# A nanobody against an antitoxin helix-turn-helix domain

An arginine stands out from a largely nonpolar patch on the helices of the target, an antitoxin Xre-like helix-turn-helix domain-containing protein from Pseudomonas aeruginosa. Here a nanobody directed at that patch is edited in successive trials, each made on the best design so far and compared with it. Every structure and every effect on binding is computed, not measured.

Target sequence: MSALIKERPSADAVLAKAVLAAREQLGLTQLELAGIVGVDRSAISRWKTQGLRVDSKTGELALLLVRVYRALYALFGGPDQCLDRRQQLHFVG

Starting nanobody: QVQLQESGGGLVQAGGSLRLSCAASGSVTEMYAVTWYRQAPGKQREWVATMILGMFKGYASSVEGRFTLSRDNAKNTVYLQMNSLKPEDTAVYYCNLYYERRNYWGQGTQVTVSS

Predicted starting complex, target first:
């Protein structure tokens, strides 16, 4: 039985949550996100359970998107301190 | 070339606290993804916590609420504050940095929690 990915959160799970949070805050659809990171939309749906491998081409594009989000967040003064700590980033093992 | 150095490990009684540091040297302009792992004798290496771009953080359920990630950008250093330590937290703690398509590992720092 292998439930390692589903039941053991990891760096890949943190990246998946980060990029999905960035998508929501940037107002992107899943289709638009898929185009940016070079995957089909079904891959994005699987990220919640399988994570997004940090050490991958898709991971590099996702990190770039998160960097864009962070720059916009800093530009607008970070109106919600909870955004960068607990409420959006709590991953349960 | 990038090099990582973990520090801050030691012997502490249960209920105590330690702060681990993961310092990057060399040509590092930003620590993109920093992950702490730990490995106890005879066990598999276990994910502890990850910080993405200093903004997004995640923790294993066994440490959530007790361990906290933070960073000091001026020093290219990520910290793991470990509170309410338990004997089960005894392990060698390793830091991984993902930077410019490469993974860098430190040598590890021993944490021992006595009952």
């Amino acid at each position: 039985m292998s439930a390692l990915i589903k039941e053991r959160p990891s760096a890949d799970a943190v990246l998946a949550k980060a990029v999905l949070a960035a998508r929501e805050q940037l107002g992107l659809t899943q289709l638009e996100l898929a185009g940016i990171v070079g995957v089909d939309r079904s891959a994005i749906s699987r990220w919640k359970t399988q994570g997004l491998r940090v050490d991958s081409k898709t991971g590099e594009l996702a990190l770039l998107l998160v960097r864009v989000y962070r720059a916009l967040y800093a530009l607008f003064g970070g109106p919600d301190q909870c955004l960068d700590r607990r409420q959006q980033l709590h991953f349960v093992g | 070339q990038v090099q990582l150095q973990e520090s801050g490990g030691g012997l502490v009684q249960a209920g105590g606290s330690l702060r681990l540091s993961c310092a990057a040297s060399g040509s590092v302009t930003e620590m993109y993804a920093v992950t702490w792992y730990r490995q106890a004798p005879g066990k598999q290496r276990e994910w502890v916590a990850t910080m993405i771009l200093g903004m997004f953080k995640g923790y294993a359920s066994s440490v959530e609420g007790r361990f906290t990630l933070s960073r000091d950008n001026a020093k290219n250093t990520v910290y793991l504050q470990m509170n309410s330590l338990k004997p089960e937290d005894t392990a060698v703690y390793y830091c991984n940095l993902y930077y410019e398509r490469r993974n860098y590992w430190g040598q590890g720092t021993q944490v021992t929690v006595s009952s």

Numbering runs sequentially along each chain, not by an antibody scheme. The arginine is the target's R70. At the start it forms a salt bridge with the nanobody's E30 and a hydrogen bond with the backbone of L53, and lies near the like charge of the nanobody's R71. CDR2 covers the neighbouring helical surface, framework residue W47 rests against the target's S10 and V14, and CDR3 reaches the acidic target residues D55 and E60.

## Trial 1: Y98L

Y98, in the nanobody's CDR3, lies against the target's V54, D55 and L63 and hydrogen-bonds to E60. With leucine in its place, the design ranks far worse. No reliable binding pose emerges, so there are no new contacts to examine. Leucine is shorter and has neither ring nor hydroxyl, and either loss could be responsible.

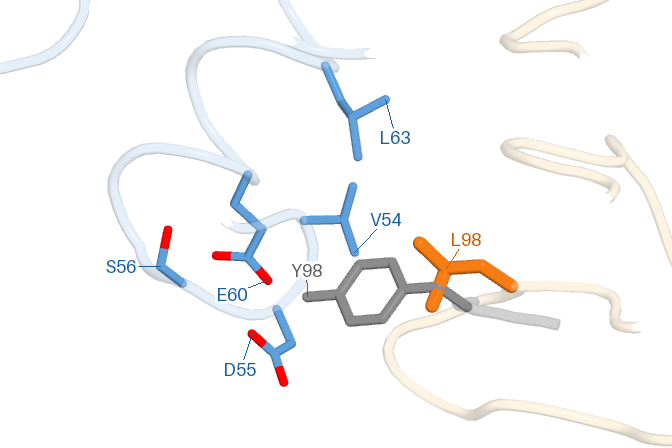
Y98L beside target residues V54, D55, E60 and L63, with the old side chain gray, the new one orange and the target's residues blue. Each close-up shows one of several predicted models, with close polar atoms joined by dashes; the text follows the consensus of the predictions, so the two can differ.

## Trial 2: F56V and Y59N

Both edits fall in CDR2, where F56 contacts the target's A18, A21, V66 and Y69, while Y59 has no lasting contact. The variant is much less likely to bind, by the model, and its placement is uncertain. Valine is probably too small to span the nonpolar surface that the ring covers, although Y59N may share the blame.

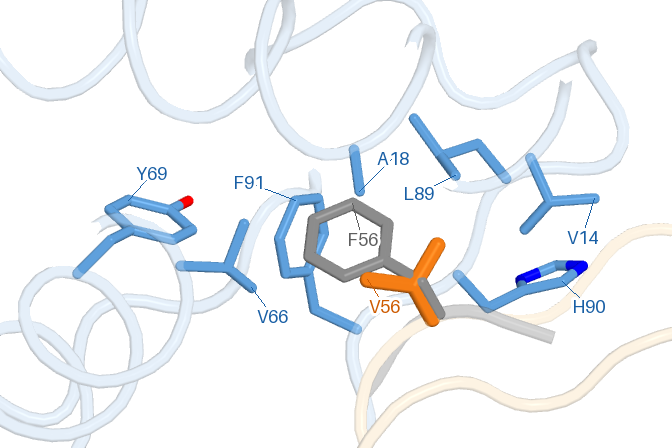
F56V, with target residues including V14, A18, V66 and Y69.

## Trial 3: T50I and L53Y

In CDR2, T50 touches the target's A11 and V14, and L53 lies along V66, R67 and R70. Enlarging both gives a design that is far inferior by the score. The model cannot dock it convincingly. Crowding against the target's helices is a plausible cause, but the two edits cannot be judged separately here.

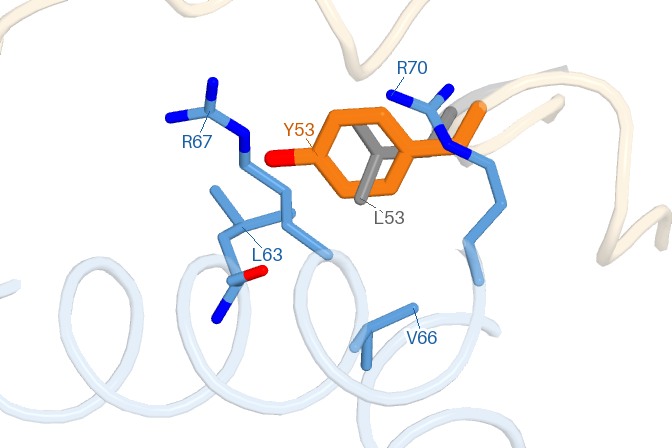
L53Y laid onto the earlier design's pose, near target residues L63, V66, R67 and R70.

## Trial 4: Y98F

This edit removes only the hydroxyl from the nanobody's Y98, which hydrogen-bonds to the target's E60 and contacts V54, D55 and L63. Predicted binding is much weaker, and no dependable pose is found. Since phenylalanine keeps the ring, the result suggests that the hydroxyl matters, probably as a donor to the E60 carboxylate. Leucine lacks that group too.

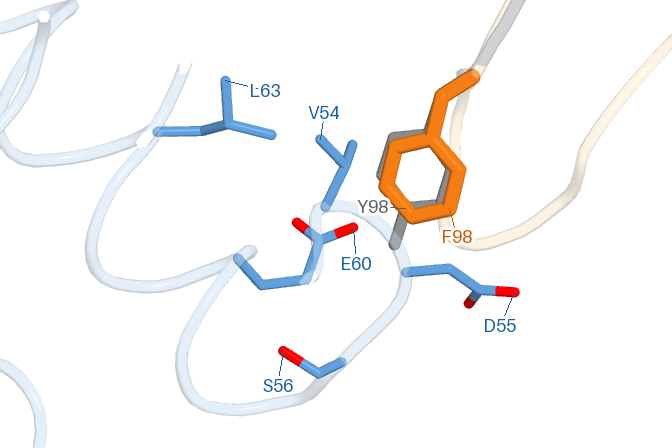
Y98F laid onto the earlier design's pose, near target residues V54, D55, E60 and L63.

## Trial 5: F56M

A flexible methionine replaces the nanobody's F56, whose ring meets the target's A18, A21, V66 and Y69. The design ranks worse. M56 touches V14, K17 and A18, giving up A21, V66 and Y69. A broad, rigid ring apparently joins the two helical stretches in a way that a slender chain does not, however hydrophobic it is.

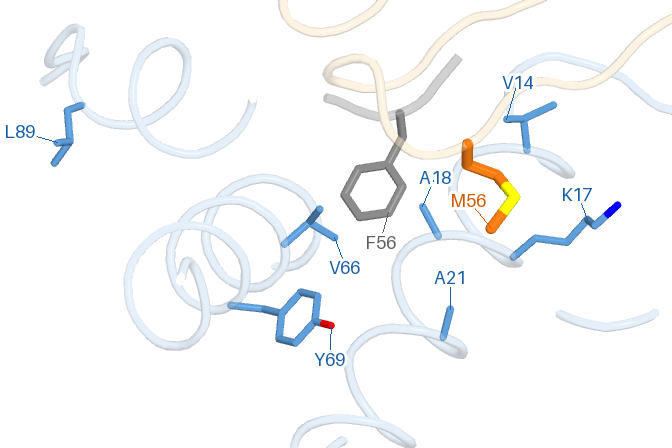
F56M among target residues V14, K17, A18, A21, V66 and Y69.

## Trial 6: Y32R

Y32, in CDR1, only grazes the target's R67. Changing it to arginine makes binding far less likely, by the model. The complex has no trustworthy pose, but electrostatics offers an explanation: the edit brings a positive charge toward a surface that already carries R67 and R70.

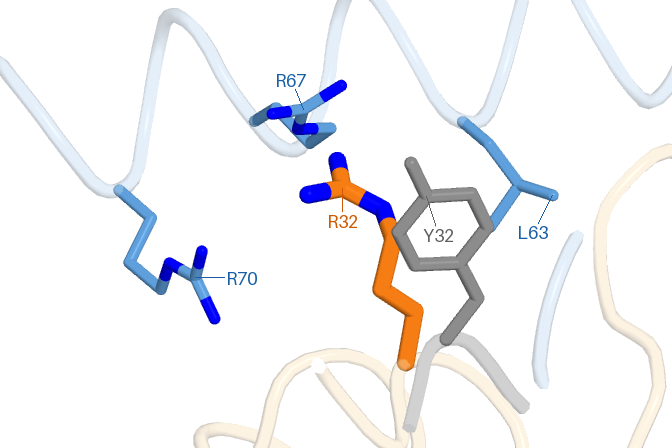
Y32R laid onto the earlier design's pose, near target residues L63, R67 and R70.

## Trial 7: V28I and Y32D

Of these two CDR1 positions, V28 has no persistent contact with the target and Y32 brushes R67. The variant is predicted to bind more tightly and becomes the best design so far, with both edits carried forward.

D32 forms a salt bridge with R67, I28 still makes no regular contact, and the nanobody's L53 now also reaches the target's L63. Charge pairing is the likely reason, and it fits the opposite result with arginine at position 32. Still, neither edit is tested alone, so a contribution from V28I cannot be excluded.

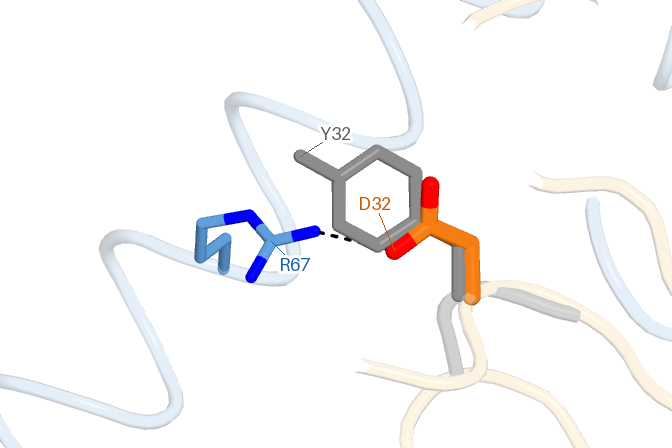
Y32D and the target's R67.

## Trial 8: V34T

V34, in CDR1, makes no sustained contact with the target. Threonine, similar in shape but more polar, leaves the ranking about the same, and the edit is not kept. T34 also stays clear of the target, which may be why the added hydroxyl makes so little difference.

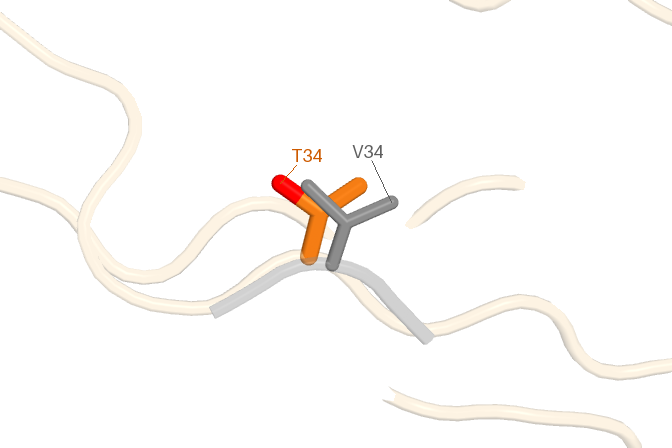
V34T, with no target residue close enough to be drawn.

## Trial 9: N103Y

N103, in CDR3, hydrogen-bonds to D55 in a loop of the target. The tyrosine variant is superior by the score and takes over as the best design so far. Y103 rests against D55 in place of that hydrogen bond, and the pose shifts. A broad ring may cover the loop better than a small amide whose bond competes with water, though the gain could also come from the nanobody's new position.

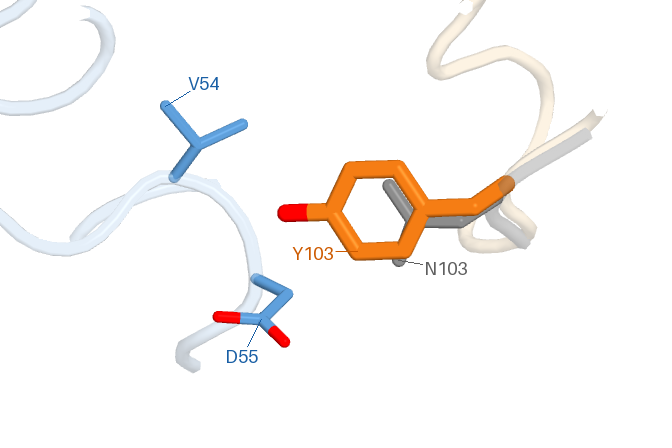
N103Y beside the target's V54 and D55.

## Trial 10: T50M

The nanobody's T50, which sits against the target's A11 and V14, becomes methionine. The design is predicted to bind much more weakly.

M50 touches the same two residues, but the pose moves. The nanobody's E30 gains a salt bridge with R67, W47 reaches A11, and Y103 hydrogen-bonds to D55. These additions do not explain the loss. Perhaps the longer side chain lacks room and displaces the nanobody, which would also fit the earlier result involving T50I.

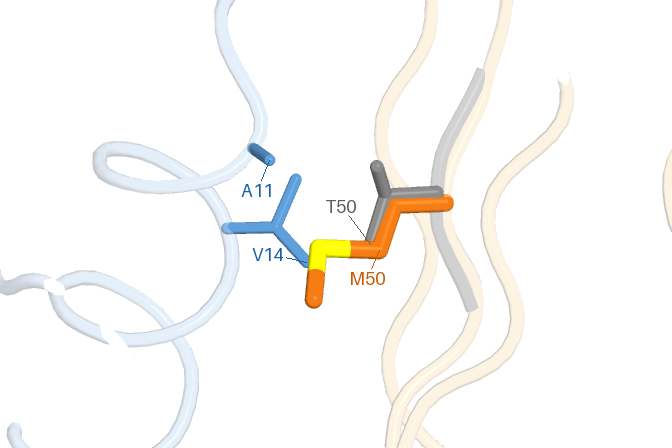
T50M against the target's A11 and V14.

## Trial 11: I52F

I52, in CDR2, contacts the target's V14 and L15. With phenylalanine there, the design ranks worse.

F52 keeps both partners and adds A11, V54 and L63. The nanobody's K57 gains backbone hydrogen bonds with the target's L89 and F91, while F56 picks up F91 and loses A21. The larger ring may disturb the seating of F56, but the contacts give no clear cause. Touching more of the target does not by itself improve a design.

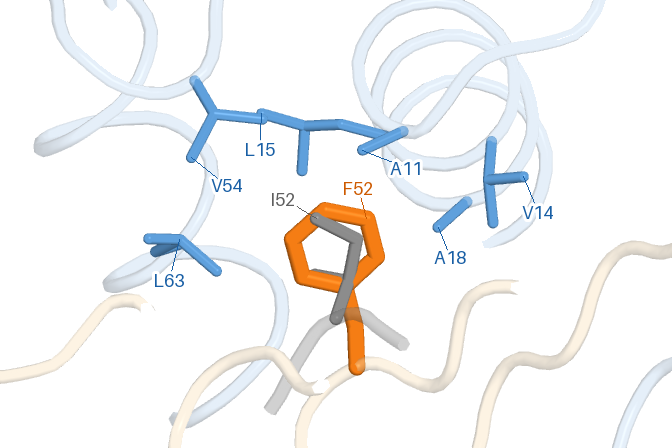
I52F among target residues A11, V14, L15, V54 and L63.

## Trial 12: T50I and Y98D

The nanobody's T50 adjoins the target's A11 and V14, and Y98 now lies against V54, D55, E60 and L63, still hydrogen-bonded to E60. The double edit is far inferior by the score and yields no credible pose. Aspartate removes the ring and its hydroxyl and brings a negative charge toward two target carboxylates, while isoleucine adds bulk at position 50. Either could account for the result.

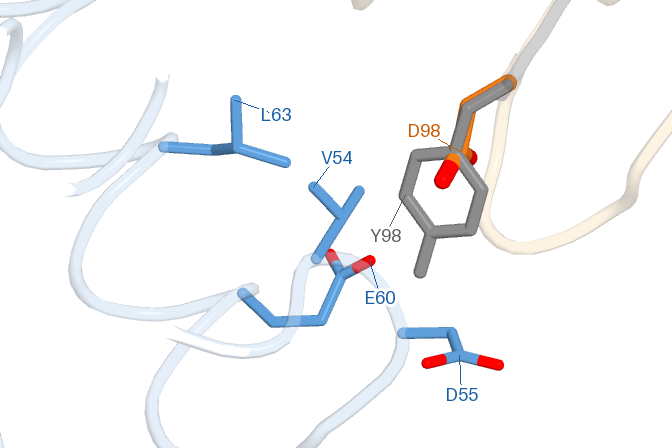
Y98D laid onto the earlier design's pose, near target residues V54, D55, E60 and L63.

## Trial 13: L53F

The nanobody's L53 nestles among the target's L63, V66, R67 and R70, with its backbone hydrogen-bonded to R70. Phenylalanine makes the design much less likely to bind, by the model. F53 retains all these partners and the hydrogen bond, yet the pose shifts. The likely problem is shape: a flat ring may not settle where branched leucine does, as the earlier variant carrying L53Y also suggests.

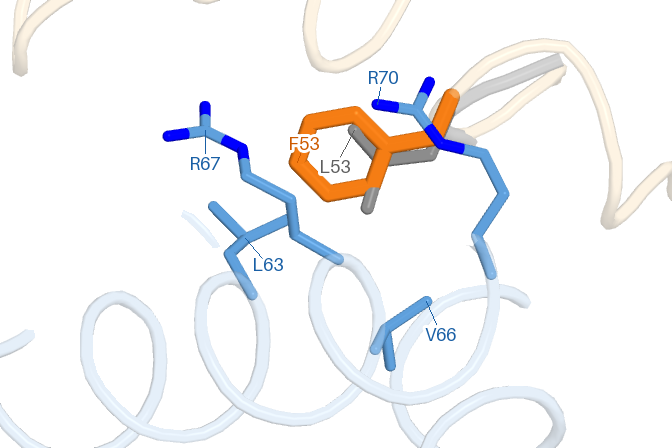
L53F among target residues L63, V66, R67 and R70.

## Trial 14: A33I

A33, in CDR1, has no consistent contact with the target. Isoleucine here is predicted to tighten binding, and the edit joins the best design so far. I33 reaches the target's V54 and L63, while the nanobody's Y98 gives up its contact with L63. The branched side chain probably fills a nonpolar gap that alanine is too short to occupy.

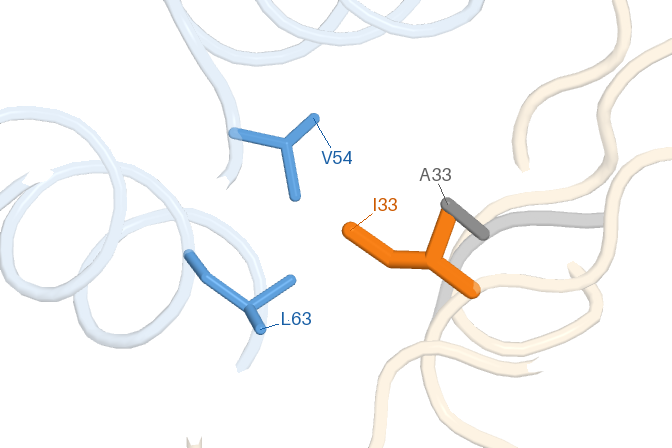
A33I beside the target's V54 and L63.

## Trial 15: F56M and Y98F

The nanobody's F56 spans the target's A18, A21, V66 and Y69, and Y98 contacts V54, D55 and E60, hydrogen-bonding to the last. Together the two edits rank worse.

M56 turns to V14, K17, A18 and F91, and its neighbour M55 loses the target's Y73. F98 stays against V54 and D55 but no longer engages E60. Each edit was unfavorable alone in the starting design, so both probably contribute. This time a pose survives without the hydroxyl, perhaps supported by the edits carried forward since.

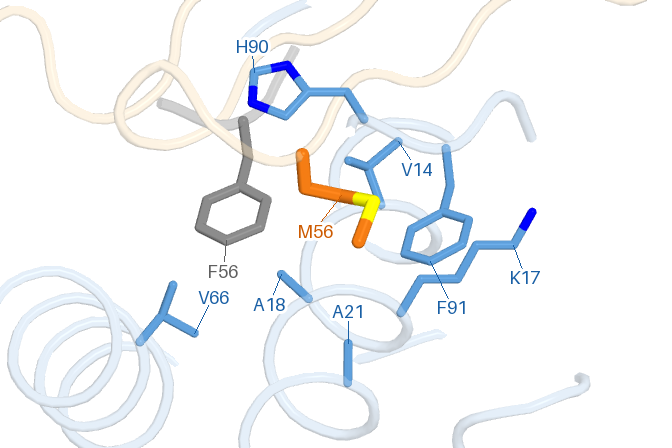
F56M with target residues including V14, K17, A18, A21, V66 and F91.

## Trial 16: F56I and R101F

F56, in CDR2, covers the target's A18, A21, V66 and Y69, while R101, in CDR3, leans against E60. Predicted binding weakens, and neither edit is kept.

I56 retains only A18, F101 still touches E60, and the nanobody's K57 gains a backbone hydrogen bond to the target's K17. The reduced coverage at position 56 echoes the methionine results, but removing a positive charge beside E60 may also cost something.

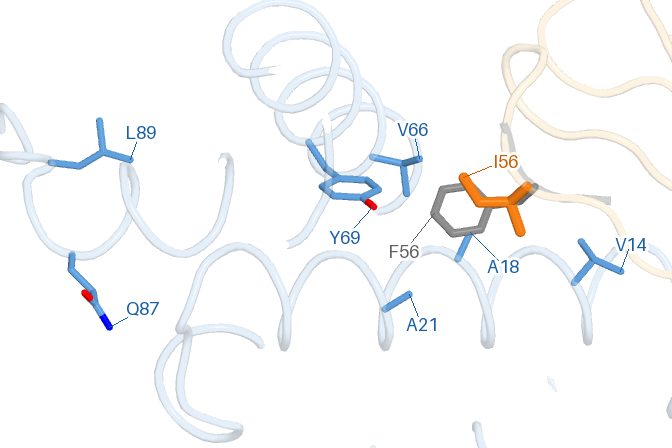
F56I with target residues including A18, A21, V66 and Y69.

## The resulting design

The best design overall comes from trial 14 and carries V28I, Y32D, A33I and N103Y. It ranks far better than the starting nanobody, and its interface is modelled with confidence.

Final nanobody: QVQLQESGGGLVQAGGSLRLSCAASGSITEMDIVTWYRQAPGKQREWVATMILGMFKGYASSVEGRFTLSRDNAKNTVYLQMNSLKPEDTAVYYCNLYYERRYYWGQGTQVTVSS

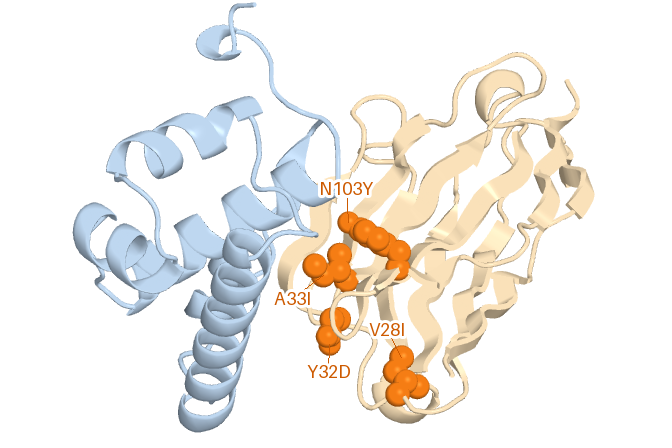
The whole final complex, with the target pale blue, the nanobody pale orange and the side chains that differ from the start as orange spheres.

## What this target wants from a binder

The predictions favor a closely fitted nonpolar centre. On the nanobody, that means a small threonine at 50 against the target's A11 and V14, isoleucine at 52 against V14 and L15, and leucine at 53 among L63, V66, R67 and R70. Phenylalanine at 56 spans A18, A21, V66 and Y69, and isoleucine at 33 reaches V54 and L63. The nanobody's W47 and M55 extend this surface, although neither is varied.

Around the centre, the predictions favor polar groups that complement the target. Acidic side chains at nanobody positions 30 and 32 pair with R67, and E30 also with R70. Tyrosine at 98 supplies a ring and a hydrogen bond to E60, and tyrosine at 103 covers D55.

By the model, the changes to avoid are a positive charge at 32, extra bulk at 50, aromatic rings at 52 or 53, loss of the ring at 56 and loss of the hydroxyl at 98. Larger side chains are favored at 33 and 103, where there appears to be room, and disfavored where CDR2 already fits closely.